Biochemist: The target is the cell division protein DivIVA from Aneurinibacillus: MSKKYFTVAEANQLLPMIREEIAALQQIRNEFRQKYLELTTYKKRHVQQAALDTQEEYIFKLESSMEFLEIQAKMHVNNIRNQGAQLKEIEPGLVDFPTIINGEEALLCWREGEEKITHYHGLYDGFAGRKKLE

The starting nanobody is: EVQLLESGGGEVQPGGSLRLSCAASGFTISSFSMSWYRQAPGKQREWVSVIGIHGITGWAESVKGRFTISRDNAKNTLYLQMSSLRAEDTAVYYCTSGKYVLQYPPDDQDYWGQGTLVTVKP

Structural biologist: Every structure and outcome here is a computed prediction, with no binding measured.

Biochemist: Numbering sequentially along each chain, what do nanobody mutations His54 to Leu and Tyr100 to Ser do together?

Structural biologist: Predicted affinity hardly moves, so neither is kept. In CDR2, Leu54 still touches target Glu63 and Glu67, but loses histidine's hydrogen bond to Glu63 and contact with Phe60. In CDR3, Ser100 hydrogen-bonds to target Glu70, whereas tyrosine bonded to Glu67. Opposing effects could be cancelling.

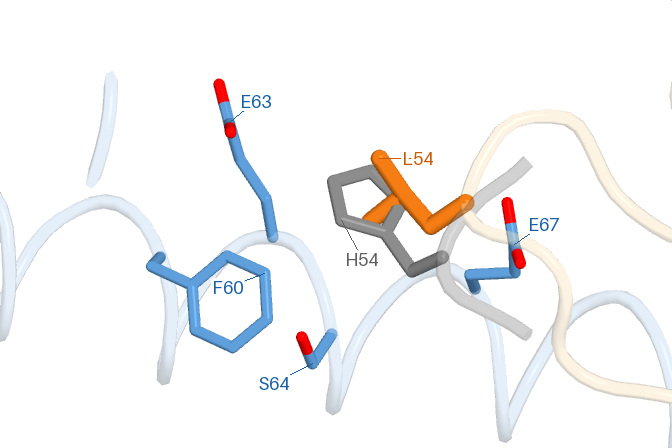
His54 to Leu, with the old side chain gray, the new one orange, and target Phe60, Glu63, Ser64 and Glu67 blue. Here and below, any dashes link polar atoms that lie close in one sampled model; the text follows the consensus of the predictions, so the two can differ.

Biochemist: What about Gly52 to Asn in CDR2?

Structural biologist: The variant is predicted to bind far more weakly. Glycine just grazes target Glu67 and Ile71, and with asparagine no reliable binding arrangement emerges. There may be little room for a side chain against this helix.

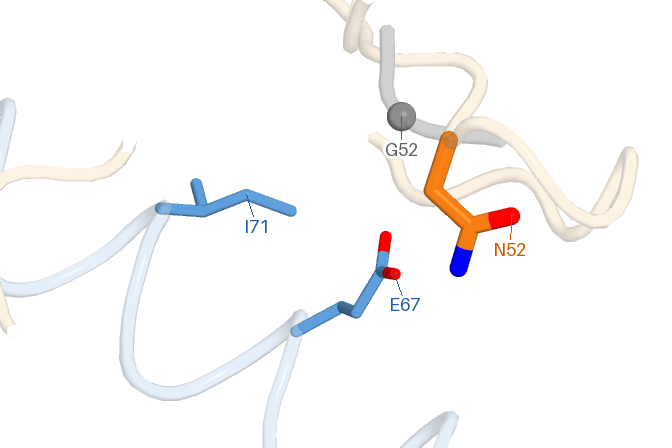
Gly52 to Asn beside target Glu67 and Ile71.

Biochemist: And His54 to Glu with Trp59 to Gln, both in CDR2?

Structural biologist: Predicted affinity falls sharply. His54 hydrogen-bonded to target Glu63 and Trp59 brushed Met75, but the new contacts are uncertain. Target Glu63 and Glu67 might repel another glutamate, though either mutation could be responsible.

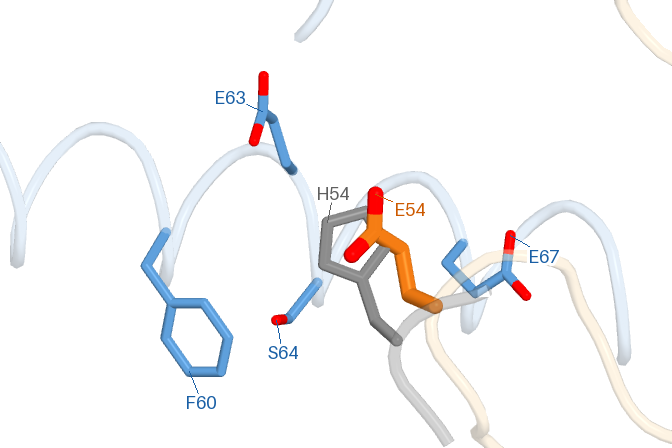
His54 to Glu near target Phe60, Glu63 and Glu67.

Biochemist: How does His54 to Leu fare with Ile56 to Leu?

Structural biologist: It underperforms badly in silico. Ile56, in CDR2, lay against target Ser64, Glu67, Phe68 and Ile71, and the variant cannot be placed with confidence. Leu54 was tolerated alongside Ser100, so altering two neighboring contacts at once may be the problem.

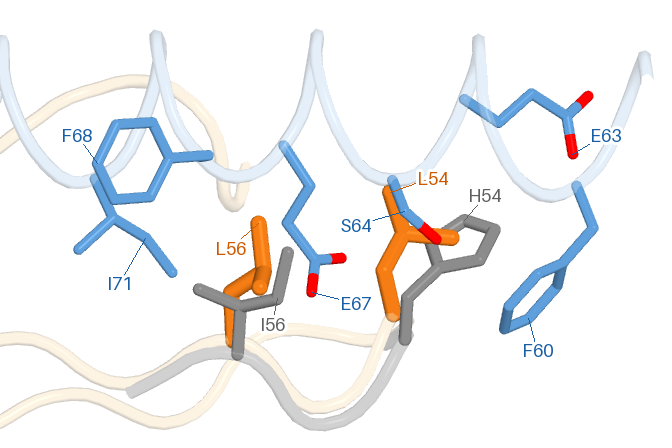
His54 to Leu and Ile56 to Leu, overlaid on the earlier pose, near target Phe60, Glu67 and Ile71.

Biochemist: What happens with Ile56 to Arg and Trp59 to Phe?

Structural biologist: That pair is far inferior by the score, and no convincing complex forms. Arginine would bring a charge to where isoleucine met the target's hydrophobic Phe68 and Ile71. That is a plausible cost, but I can't separate it from shrinking the ring near target Met75.

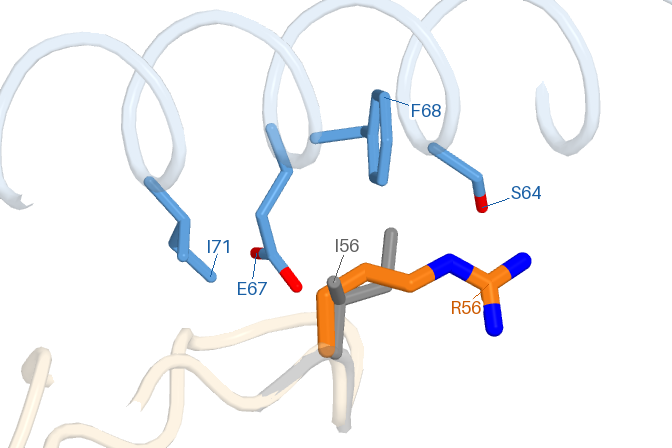
Ile56 to Arg, overlaid on the earlier pose, beside target Phe68 and Ile71.

Biochemist: And His54 to Ser with Leu102 to Asn?

Structural biologist: Predicted binding is much weaker, with no dependable pose. Leu102, in CDR3, nestled among target Ile28, Arg29, Phe32, Leu69, Glu70 and Ala73. Polar asparagine probably suits that largely hydrophobic patch poorly, although losing the His54 ring may also matter.

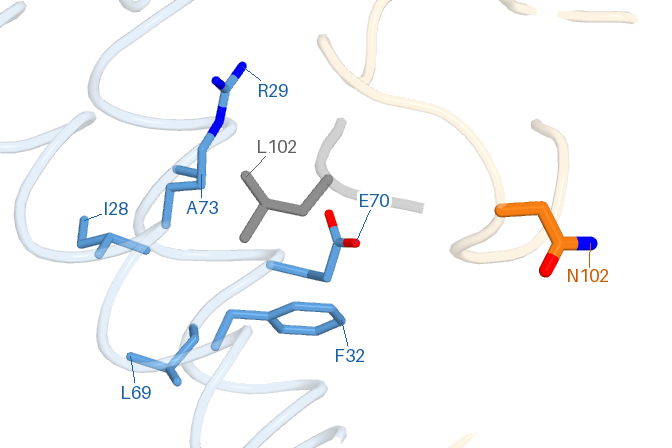
Leu102 to Asn, overlaid on the earlier pose, among target Ile28, Phe32, Leu69 and Ala73.

Biochemist: What about Ser35 to Lys in CDR1, with Tyr100 to Arg?

Structural biologist: Predicted affinity drops steeply, so the starting design still stands. Ser35 sat at the edge of target Lys74, and Tyr100 met Glu67 and Glu70. The new geometry is unresolved, but lysine beside target Lys74 could be repelled. Arginine's share is unknown.

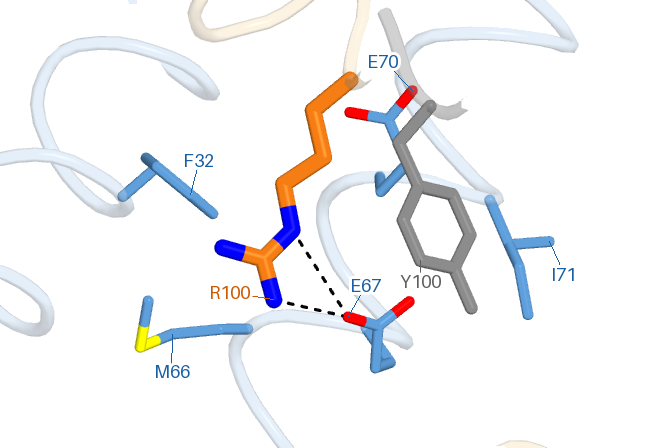
Tyr100 to Arg near target Glu67, Glu70 and Ile71.

Biochemist: What does Gly98 to Glu do in CDR3?

Structural biologist: This variant is predicted to bind more tightly and becomes the best design so far. Glycine made no consistent contact, while glutamate rests against target Lys74 and forms a salt bridge with it. Nanobody Tyr37 gains a hydrogen bond to the same lysine, as Val50 and Val101 lose contact with it. Pairing that positive charge likely explains the gain.

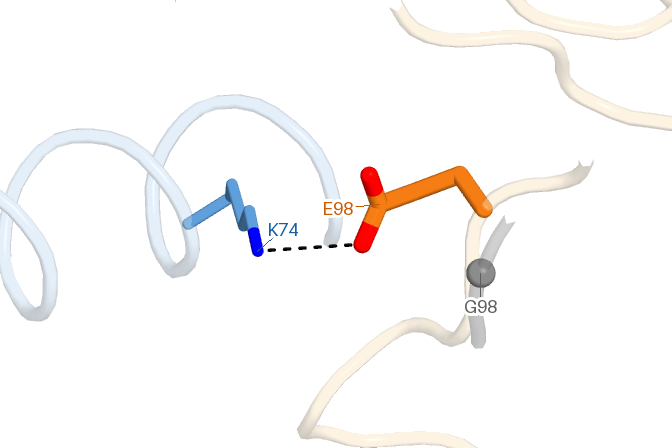
Gly98 to Glu beside target Lys74.

Biochemist: With Glu98 carried forward, what about Ser33 to Thr and Gly52 to Ile?

Structural biologist: They underperform by a wide margin in silico. Both original residues only skimmed the target. Now Thr33, in CDR1, hydrogen-bonds to target Glu67, and Ile52 presses on Ser64, Glu67 and Phe68. But the nanobody shifts, and its Tyr37 and Trp47 lose target Lys74. Like the asparagine variant, this suggests that position 52 needs to stay tiny, though Thr33 may contribute.

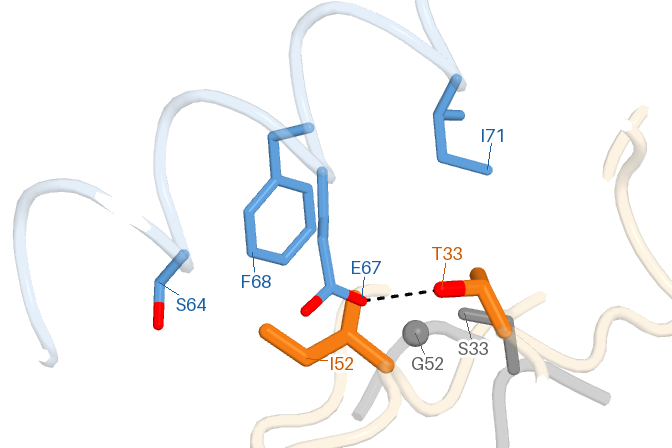
Gly52 to Ile and Ser33 to Thr near target Ser64, Glu67 and Phe68.

Biochemist: And Tyr100 to Ser as a single mutation?

Structural biologist: Predicted affinity rises, and Ser100 joins Glu98. Here tyrosine leaned on target Glu70 and Ile71, whereas serine both touches Glu70 and hydrogen-bonds to it. Nanobody Val101 regains target Lys74, and Leu102 reaches Ile28 while losing a backbone hydrogen bond to Glu70. The smaller residue may let the loop settle more snugly.

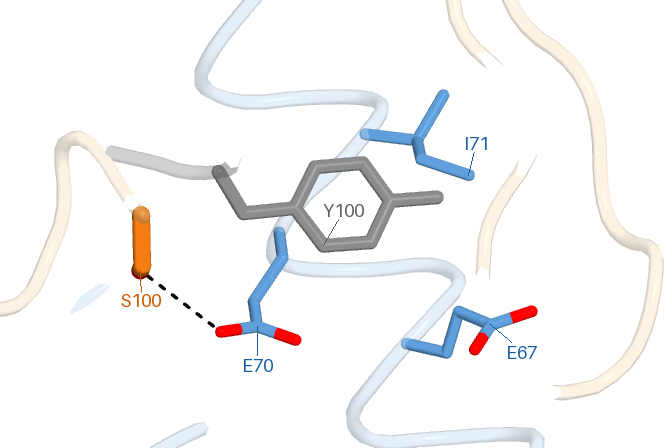
Tyr100 to Ser beside target Glu67, Glu70 and Ile71.

Biochemist: How about Gly58 to Lys in CDR2, with Val101 to Glu in CDR3?

Structural biologist: The variant is markedly inferior by the score, and its placement is unreliable. Gly58 lightly touched target Ile71 and Met75, while Val101 covered Ala73, Lys74 and Val77. Both mutations put charges against mostly nonpolar surface, so either could be at fault.

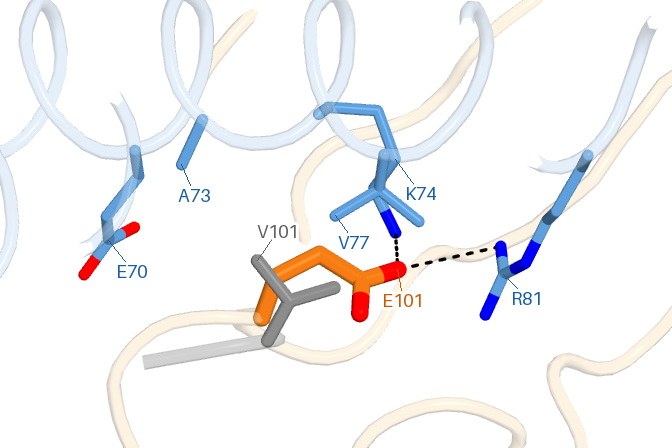
Val101 to Glu near target Ala73, Lys74 and Val77.

Biochemist: What comes of Gly55 to Arg with Pro106 to Leu?

Structural biologist: It outperforms the best design so far in silico, and both mutations are kept. In CDR3, proline touched only Leu87 on a target strand, and leucine extends to Lys88. In CDR2, Arg55 retains glycine's backbone hydrogen bond to target Glu67. Broader packing or a positive charge near that acidic stretch could help, but neither is tested alone.

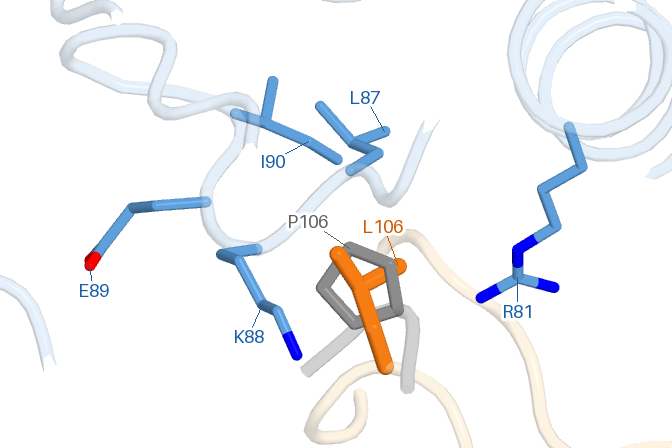
Pro106 to Leu beside target Leu87 and Lys88.

Biochemist: And Gly58 to Arg on that background?

Structural biologist: It is predicted to bind much more weakly. Glycine skimmed target Ile71 and Met75, and arginine only brushes Phe68 and Ile71. Contacts around target Lys74 rearrange: nanobody Asp110 gains a salt bridge, but Tyr37 and Trp47 let go. Together with the lysine variant, this suggests that long, positive side chains fit poorly at 58.

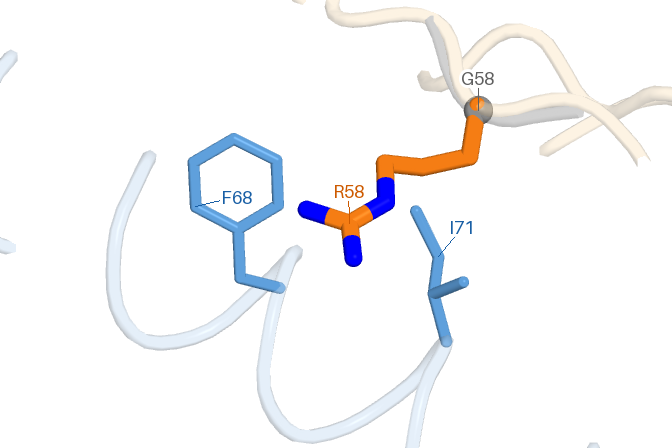
Gly58 to Arg near target Phe68 and Ile71, with the old binder overlaid on the new pose.

Biochemist: What if Ser100 goes back to Tyr?

Structural biologist: Predicted affinity falls, so serine stays. Tyrosine lies against target Glu70 and Ile71 but lacks serine's hydrogen bond. Nanobody Leu102 recovers its backbone bond to target Glu70 and loses Ile28, reversing the earlier trade.

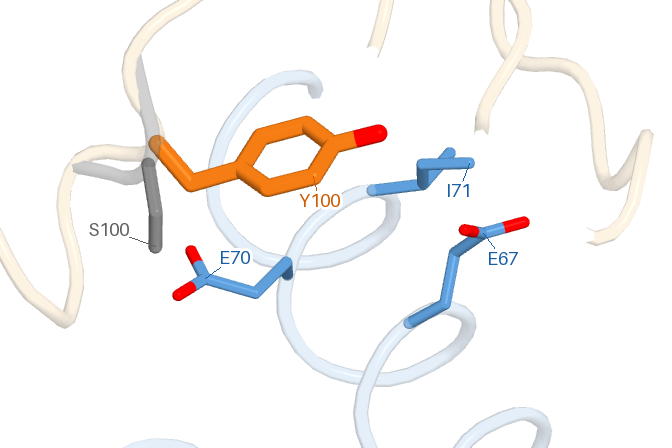
Ser100 to Tyr beside target Glu67, Glu70 and Ile71.

Biochemist: What about Gln103 to Leu in CDR3?

Structural biologist: The two are comparable by the score, and glutamine remains. Leucine keeps the contact with target Phe32 and gives up a hydrogen bond to Glu70, so that bond seems dispensable.

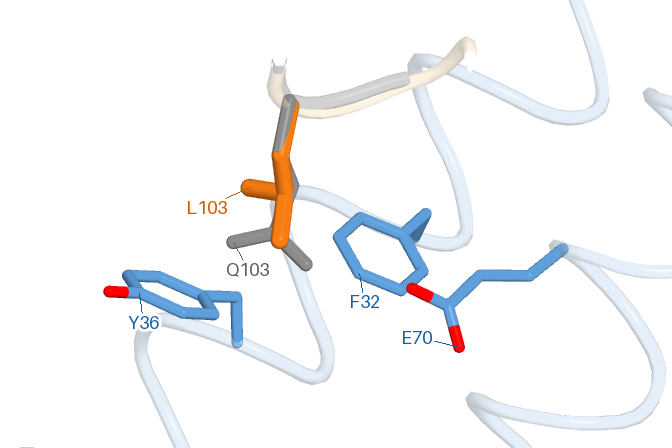
Gln103 to Leu near target Phe32, Tyr36 and Glu70.

Biochemist: And Ile56 to Leu by itself?

Structural biologist: Predicted binding is essentially unchanged, so isoleucine stays. Leucine loses target Ile71 but still meets Glu67 and Phe68, with the backbone hydrogen bond intact. Its poor showing with Leu54 may therefore reflect that pairing or the earlier background.

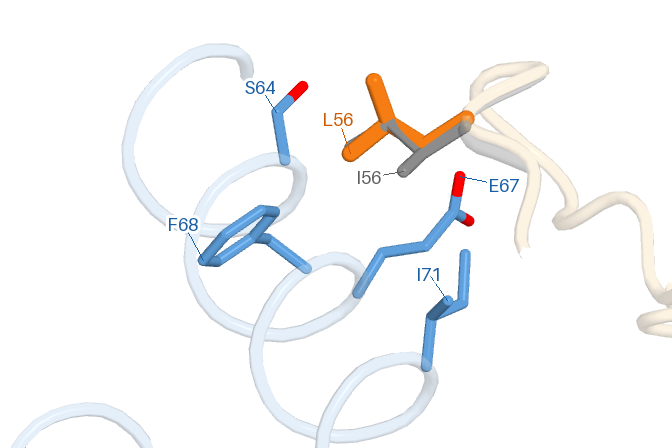
Ile56 to Leu beside target Glu67, Phe68 and Ile71.

Biochemist: Which design is best overall?

Structural biologist: The one combining Gly55 to Arg, Gly98 to Glu, Tyr100 to Ser and Pro106 to Leu, predicted to bind far more tightly than the start: EVQLLESGGGEVQPGGSLRLSCAASGFTISSFSMSWYRQAPGKQREWVSVIGIHRITGWAESVKGRFTISRDNAKNTLYLQMSSLRAEDTAVYYCTSEKSVLQYPLDDQDYWGQGTLVTVKP

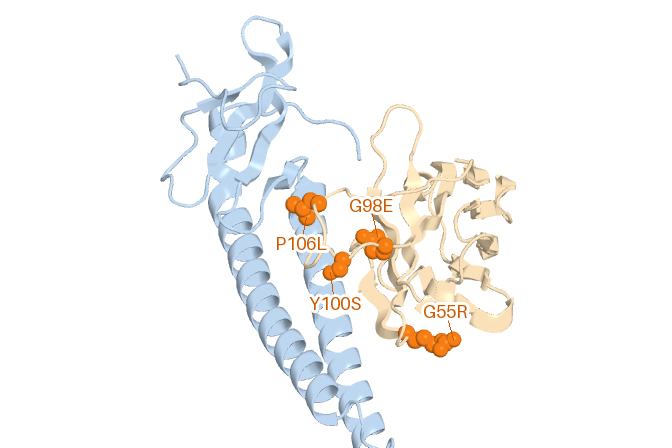
The final complex, with the target pale blue, the nanobody pale orange and the changed side chains as orange spheres.

Biochemist: So what does this target want from a binder?

Structural biologist: The predictions favor polar partners for the charges along one target helix. Target Lys74 takes an acidic residue at nanobody position 98 and a hydrogen bond from Tyr37. Target Glu70 suits a small hydroxyl side chain at 100, and Glu67 is held by the backbone of nanobody residues 53 to 56.

Around these, they favor hydrophobic packing: nanobody Trp47 against target Met75, isoleucine or leucine at 56 against Phe68, Val101 against Ala73 and Val77, and Leu102 against Ile28 and Phe32. Nanobody Leu106, on the target strand, is favored together with Arg55.

They also favor keeping glycine at 52 and 58. Less certainly, since those mutations came in pairs, they argue against placing like charges near target Glu63 or Lys74, and against charged or polar replacements at nanobody positions 56, 101 and 102.